Interviewer: What is the target, and where does the binder sit on it?

Designer: It is a SWIM-type domain-containing protein from Planctomycetota, possibly just one domain of it. The site combines a largely hydrophobic stretch of helix with neighbouring strands and loops that carry several charged side chains. Every structure and effect described here comes from computation rather than measurement.

Interviewer: The target sequence is: MENVKAPTRTIRLVRPPNADGVGVFCLDIDGKCQFYTFLEIRCEIGGRGFAVHRLGQGELYHVRVGAPENTSCECLGFLRWGRCKHIAGLAALIRKGELPTRL

The starting design, a minibinder of 70 residues, is: GPYVTLRFYFPPDDADDDDGPPPAAGRMREMRFDTSWPNAPERIRRLIRLFMRWAREKYGDDAEKYFEIQ

Modelled complex:
Amino acid sequence: MENVKAPTRTIRLVRPPNADGVGVFCLDIDGKCQFYTFLEIRCEIGGRGFAVHRLGQGELYHVRVGAPENTSCECLGFLRWGRCKHIAGLAALIRKGELPTRL
Amino acid sequence: GPYVTLRFYFPPDDADDDDGPPPAAGRMREMRFDTSWPNAPERIRRLIRLFMRWAREKYGDDAEKYFEIQ
Repeated sequence: MENVKAPTRTIRLVRPPNADGVGVFCLDIDGKCQFYTFLEIRCEIGGRGFAVHRLGQGELYHVRVGAPENTSCECLGFLRWGRCKHIAGLAALIRKGELPTRL
Repeated sequence: GPYVTLRFYFPPDDADDDDGPPPAAGRMREMRFDTSWPNAPERIRRLIRLFMRWAREKYGDDAEKYFEIQ
């Protein structure tokens, strides 16, 4: 059983937000990176809001990160499970202090 | 501020579905949309389309009964 391992998932800030507020992160899943642009947007209903776009695909996600009642993502994973990789990735960047202060 | 709420209802999953546990008893996911963000109606329609595609694959033709808009 030596080489059987659970999938590894890491979050990496590829480019910090620039002067226009746009940054890039990568979700590395088993050595394959999924790249996303992100832009923090003002959220009026609780949590920190982000517009997240997966590079190489046309999907745009609006994501909120904060307390559980203020956390959501416009993706099927969140609808099914109440959690998703987009929320987890942004939450990890925030926890590690890698993003600017909240808008 | 201004928002709309969508509720997506999931039947209890007693089967061998290993995609992870569904939401708690009542099996409802509530999602608030900040309507001050751009294109809220289009984003809502897209999310409903995404849910319906999945629901039809899982539950067949009765998928429409598993969501409502408030």

How do they meet?

Designer: Two binder strands and the first helix gather around target Glu74 to Arg80, while binder Trp37 reaches from a loop to target Ile41, Cys43 and His62. All edits are to the binder, and each variant is compared with the baseline, the best design so far.

Interviewer: What happens with Leu47 to Ala and Glu57 to Arg?

Designer: Both are in the first helix, where Leu47 rests against target Glu74 and Leu79, and Glu57 has no stable contact. The modelled interface deteriorates, and the binder can no longer be placed reliably. Alanine may leave a gap, though the two edits cannot be separated.

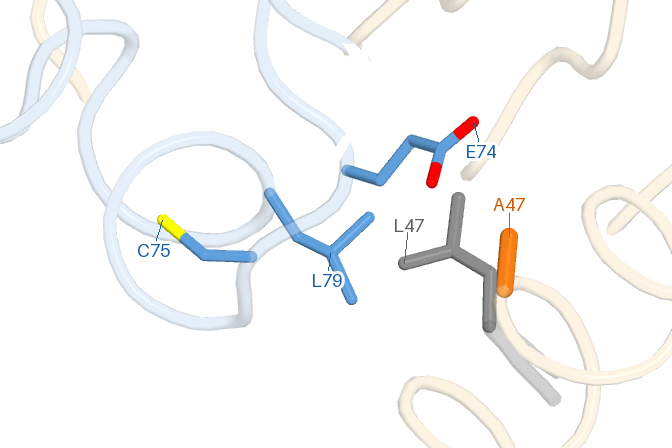
Leu47 to Ala, with the old side chain gray, the new one orange, and target Glu74, Cys75 and Leu79 blue. The close-ups each come from a single predicted structure, whose polar contacts are dashed; some don't hold up in repeat predictions, and the text doesn't count them.

Interviewer: And Pro2 to Leu with Phe10 to Asp?

Designer: Pro2, in a loop, grazes target Ile45, while Phe10, on the first strand, lies against target Leu79 and Arg80. The predicted effect is strongly negative, with no dependable bound arrangement. Putting a charge beside that leucine is a plausible cause.

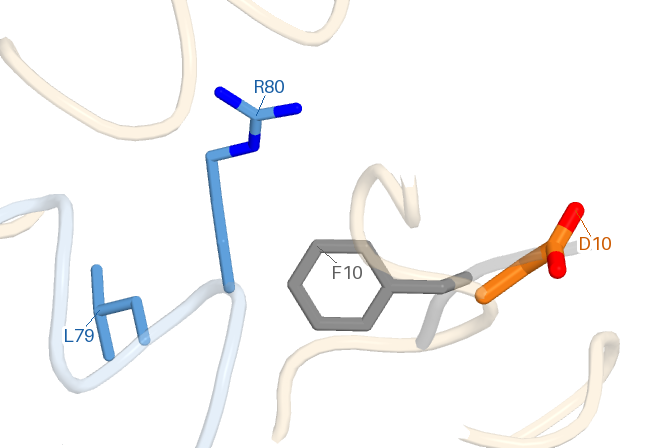
Phe10 to Asp near target Leu79 and Arg80, with the variant laid onto the earlier pose.

Interviewer: What about Arg32 to Asp and Trp54 to Glu?

Designer: Arg32, on the second strand, sits near the like charge of target Arg64, and Trp54, in the first helix, covers target Leu76 and Arg80. The pair is predicted to be harmless, but brings no gain. Asp32 makes only glancing contacts, Glu54 forms a salt bridge with target Arg80, and binder Leu50 loses its packing. Better charge pairing may offset lost hydrophobic contact.

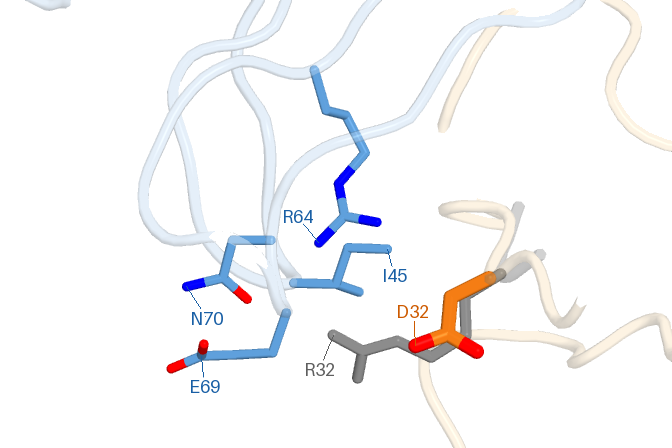
Arg32 to Asp, with target Ile45, Arg64, Glu69 and Asn70.

Interviewer: How does Arg32 to Phe fare alongside Leu47 to Arg?

Designer: These replace the charge near target Arg64 and the leucine against target Glu74 and Leu79. Predicted binding is about the same. Phe32 meets target Ile45, while Arg47 lies along target Tyr61 and Glu74 and pairs with target Glu59. Arginine's long carbon stem may stand in for some of leucine's bulk.

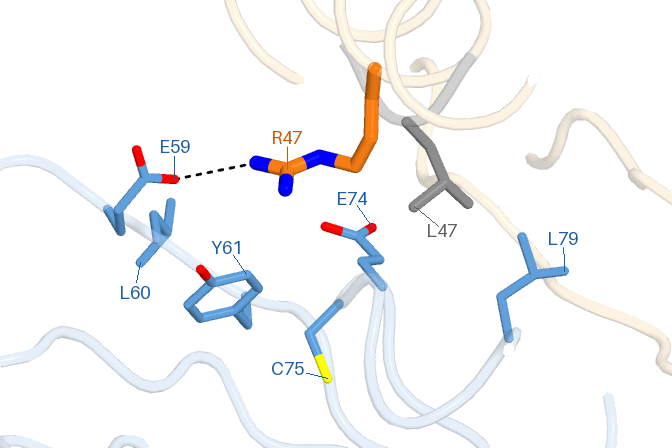
Leu47 to Arg among target residues including Glu59, Tyr61 and Glu74.

Interviewer: What does Arg43 to Leu do alone?

Designer: Arg43, in the first helix, hydrogen-bonds to target His62 and forms a salt bridge with target Glu74. This variant is predicted to bind far worse, and its position on the target becomes uncertain. Leucine probably suits this polar spot poorly because its side chain cannot hydrogen-bond.

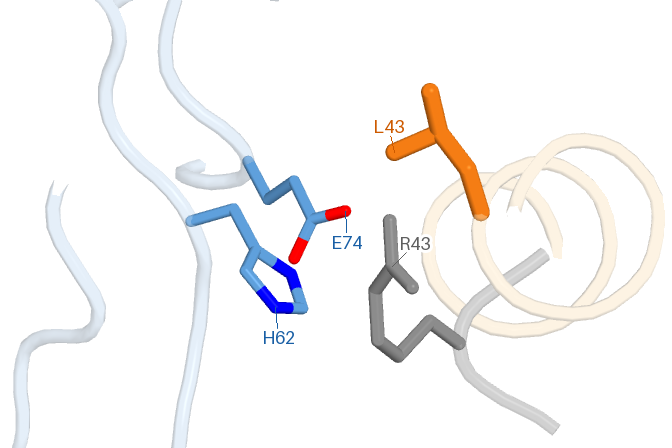
Arg43 to Leu beside target His62 and Glu74.

Interviewer: And Arg43 to Lys with Trp54 to Phe?

Designer: The arginine engages target His62 and Glu74, and the tryptophan target Leu76 and Arg80. The modelled interface deteriorates sharply, leaving no trustworthy contacts to inspect. Lysine may miss the hydrogen-bond geometry, or the smaller ring may cover too little. Keeping each residue's chemical class is not enough here.

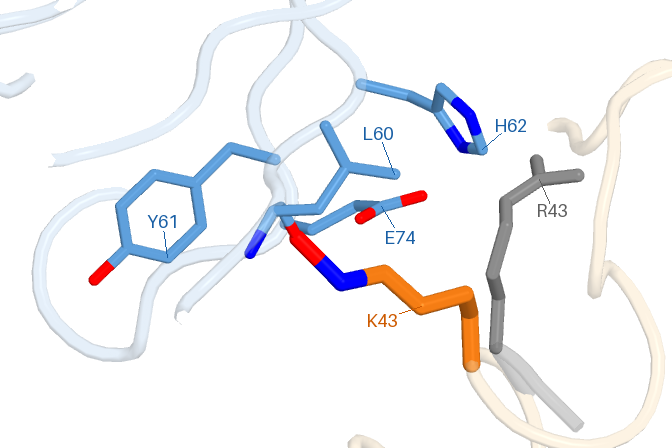
Arg43 to Lys, with target Leu60, Tyr61, His62 and Glu74.

Interviewer: What of Phe10 to Trp and Phe33 to Lys?

Designer: Phe10 contacts target Leu79 and Arg80, and Phe33, on the second strand, leans on target Glu74. Together the edits are predicted to be very harmful, and no clear docking emerges. Lysine could in principle pair with the glutamate, but losing one ring or enlarging the other may disrupt the packing.

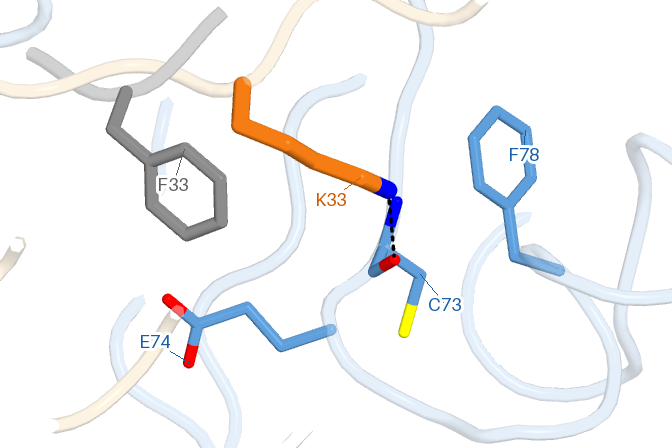
Phe33 to Lys near target Cys73, Glu74 and Phe78.

Interviewer: Suppose the edits are Phe51 to Ile and Trp54 to Asp.

Designer: From the first helix, Phe51 touches target Leu79, and Trp54 target Leu76 and Arg80. The predicted effect is negative, with the binder's placement unresolved. Removing both rings probably leaves too little cover for the target's leucines.

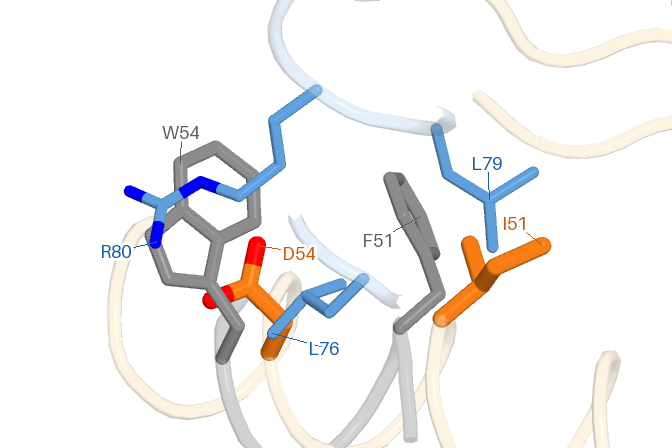
Phe51 to Ile and Trp54 to Asp, with target Leu76, Leu79 and Arg80.

Interviewer: And Leu47 to Gly with Leu50 to Ala?

Designer: Leu47 meets target Glu74 and Leu79, and Leu50, a helical turn along, meets target Cys75 and Leu76. The variant is predicted to bind much worse and finds no convincing fit. Both edits remove hydrophobic bulk, and glycine may also loosen the helix.

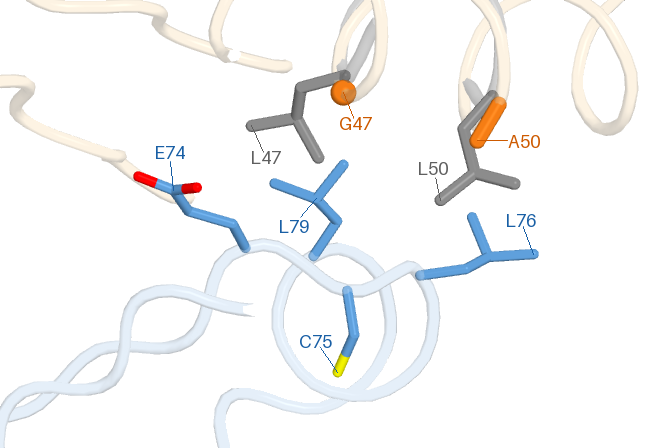
Leu47 to Gly and Leu50 to Ala, laid onto the earlier pose, with target Glu74, Cys75, Leu76 and Leu79.

Interviewer: What about Asp14 to Phe and Glu64 to Asp?

Designer: Asp14 is in a loop and Glu64 in the second helix, neither in steady contact with the target. The modelled interface improves, and this becomes the baseline. The new residues make no lasting contact either. Elsewhere, packing shifts, with target Cys75 passing from binder Leu50 to Leu47, but the contacts do not explain the gain.

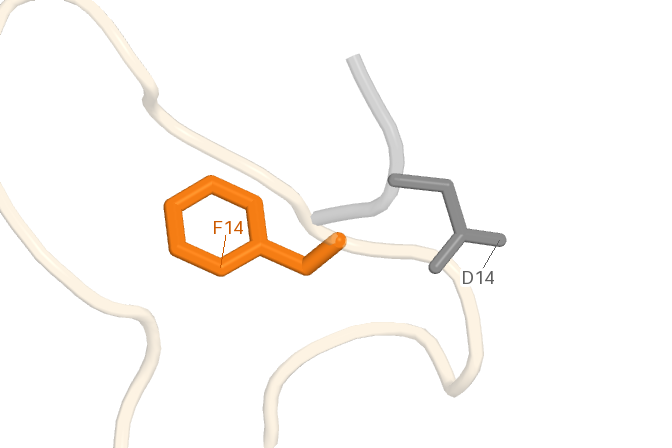
Asp14 to Phe, with the old binder laid onto the new pose and no target residue close enough to draw.

Interviewer: How do Met31 to His and Asp34 to Glu compare with that?

Designer: Both are on the second strand. Met31 lies across target Ser72, Cys73, Glu74 and Phe78, while Asp34 bonds to the backbone of target Glu44 and touches target Ile45. The pair is predicted to be harmful. His31 takes over the hydrogen bonds that binder Arg29 makes to the backbone of target Phe78 and Leu79. Glu34 adds contacts but sits near the like charge of target Glu44. Either the displacement or the repulsion could be responsible.

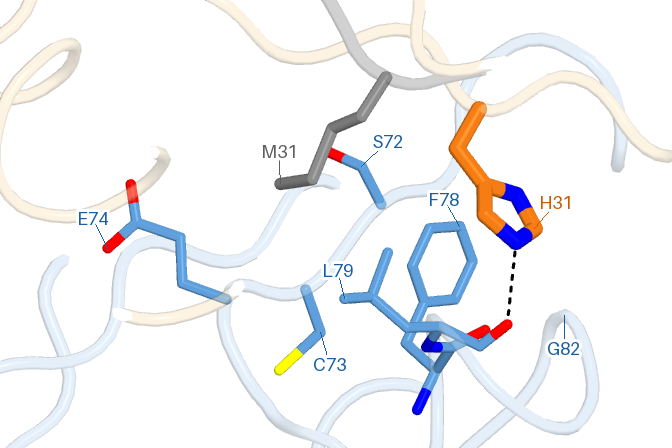
Met31 to His among target residues including Glu74, Phe78 and Leu79.

Interviewer: What does Arg43 to Ser do?

Designer: In the baseline, Arg43 still bonds to target His62 and pairs with target Glu74. The predicted effect is positive, so serine is carried forward. It hydrogen-bonds to both of those residues and touches target Tyr61. This suggests that well-placed hydrogen bonds matter more here than positive charge, which also fits the leucine result.

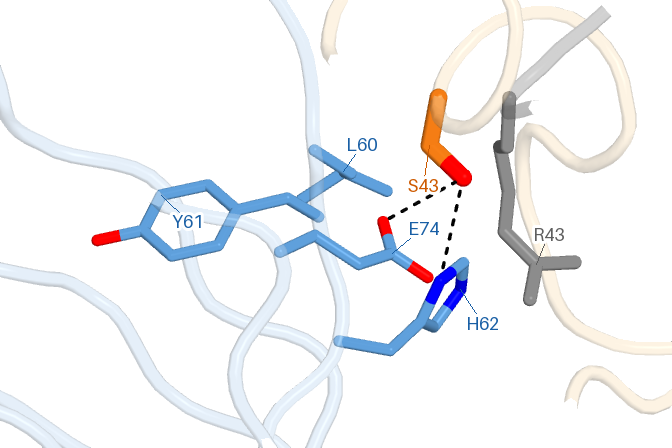
Arg43 to Ser, with target Leu60, Tyr61, His62 and Glu74.

Interviewer: And Met31 to Arg?

Designer: Met31 now rests on target Glu74, Phe78 and Leu79. The modelled interface deteriorates. Arg31 bonds to the backbone of target Phe78, Leu79 and Arg80, but binder Arg29 loses its hold on that phenylalanine. As with histidine, the new side chain seems to compete with a neighbour for the same partners.

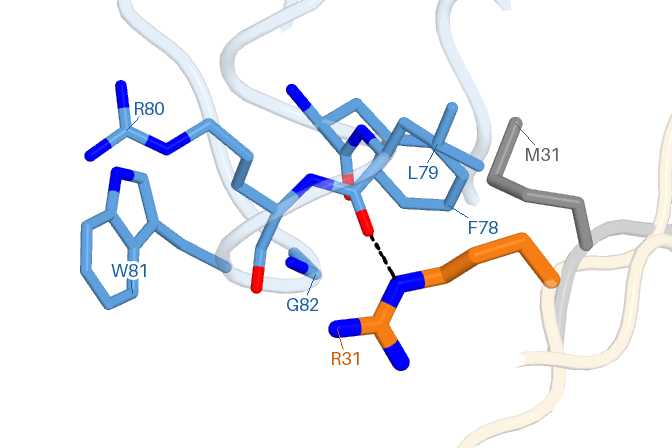
Met31 to Arg near target Phe78 to Gly82, with the old binder laid onto the new pose.

Interviewer: What comes of Phe10 to Leu with Phe14 to Leu?

Designer: In this baseline Phe10 only brushes target Leu79, and Phe14 has no regular partner on the target. The predicted effect is neutral, so the baseline stays. Leu10 skims target Leu79 and Arg80, and Leu14 remains unengaged. Another hydrophobic residue apparently suffices for such light contact.

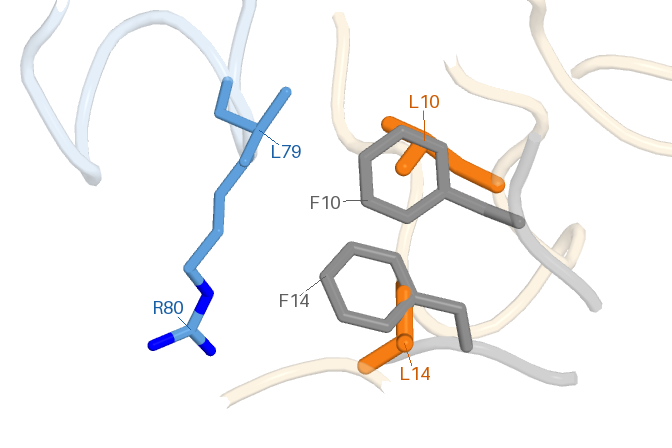
Phe10 to Leu and Phe14 to Leu, with target Leu79 and Arg80.

Interviewer: And Phe8 to Met with Pro23 to Val?

Designer: Phe8, on the first strand, presses against target Leu79, while Pro23, in a loop, has no stable contact. This variant is predicted to bind far worse, with no reliable placement. Flexible methionine may be a poor substitute for the rigid ring, although the loop edit could contribute.

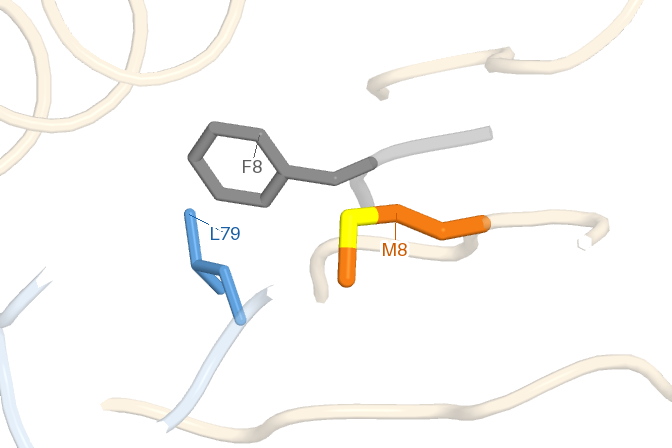
Phe8 to Met beside target Leu79.

Interviewer: What about Phe8 to Lys by itself?

Designer: That replaces only the ring against target Leu79. It is predicted to be very harmful, and the bound arrangement is again uncertain. This time the loss belongs to position 8, probably because a charge fits badly into the hydrophobic cluster around that leucine.

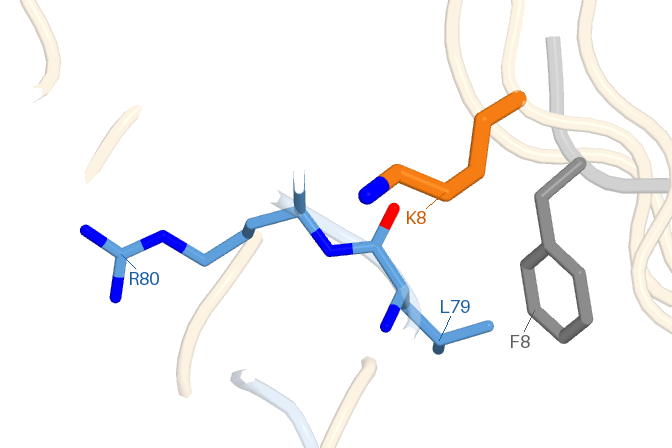
Phe8 to Lys, laid onto the earlier pose, with target Leu79 and Arg80.

Interviewer: And Pro23 to Tyr?

Designer: The proline has no consistent contact with the target. The modelled interface is about as good as before, and the edit is not kept. Tyr23 just grazes target Trp81. The position seems tolerant, which points toward Phe8 to Met as the trouble in the earlier pair, without proving it.

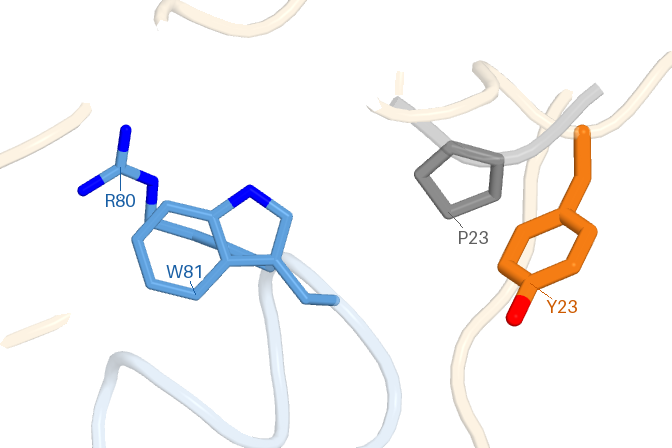
Pro23 to Tyr near target Arg80 and Trp81.

Interviewer: How does Phe51 to Met fare?

Designer: Phe51 sits against target Leu79. The predicted effect is strongly negative. Met51 still reaches that leucine, but binder Phe8 no longer does, and binder Ser43 loses its bond to target His62. The ring may help hold the surrounding interface in position.

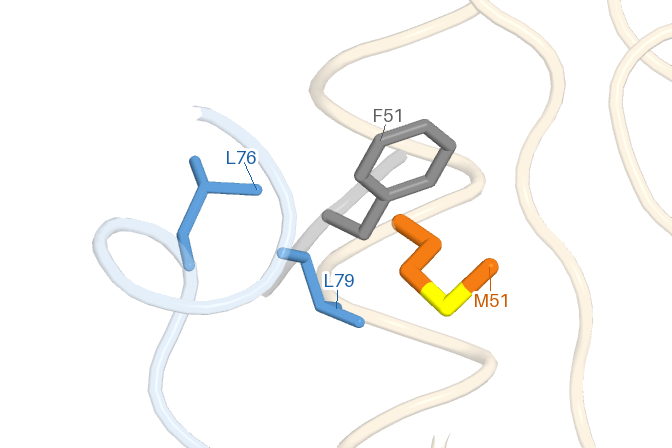
Phe51 to Met, with target Leu76 and Leu79.

Interviewer: What happens with Phe14 to Asp and Met31 to Val?

Designer: Phe14 has no steady contact, and Met31 touches target Glu74, Phe78 and Leu79. The variant is predicted to bind better and becomes the baseline. Val31 touches only target Phe78, binder Arg29 keeps its backbone bonds, and binder Phe10 settles onto target Leu79 and Arg80. Valine suits strands and may leave its neighbours room, but the restored Asp14, though still without a steady contact, could share the credit.

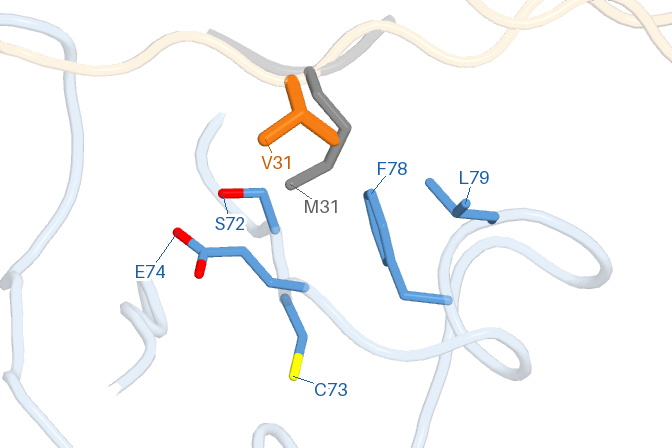
Met31 to Val, with target Ser72, Cys73, Glu74, Phe78 and Leu79.

Interviewer: Which design is best overall?

Designer: That last variant, whose sequence is: GPYVTLRFYFPPDDADDDDGPPPAAGRMREVRFDTSWPNAPESIRRLIRLFMRWAREKYGDDADKYFEIQ

It differs from the start by Met31 to Val, Arg43 to Ser and Glu64 to Asp. It is predicted to bind far better than the start, with a confidently modelled interface.

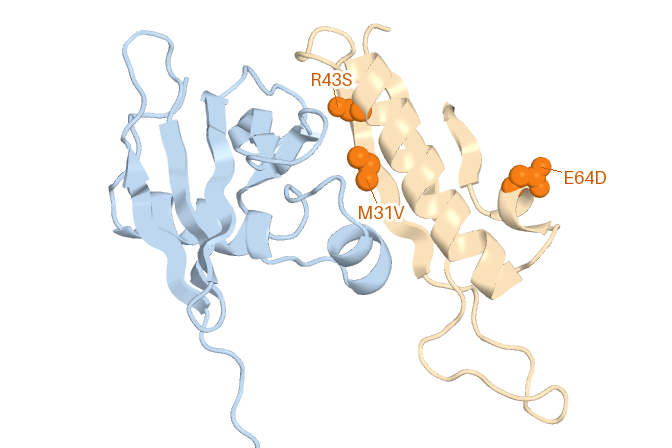
The final complex, with the target pale blue, the binder pale orange, and side chains that differ from the start as orange spheres.

Interviewer: So what does this target want from a binder?

Designer: The predictions favor hydrophobic cover around target Leu76 and Leu79, with aromatic rings at binder positions 8 and 51 and a substantial side chain at 47, supported by Phe10, Leu50 and Trp54. Binder Phe33 rests on target Glu74. Binder Arg29 and Trp37 add packing and hydrogen bonds to the target's backbone, though no variant tests them.

At binder position 43 they favor a small hydrogen-bonding serine, whose partner in the final model is the backbone of target Leu60. At 31 they lean toward compact valine over larger polar residues that compete with Arg29. They argue against a charge at 8, methionine at 51 and leucine at 43. Less certainly, because those edits come in pairs, they also argue against charges at 10 or 33 and against shrinking 47 and 50.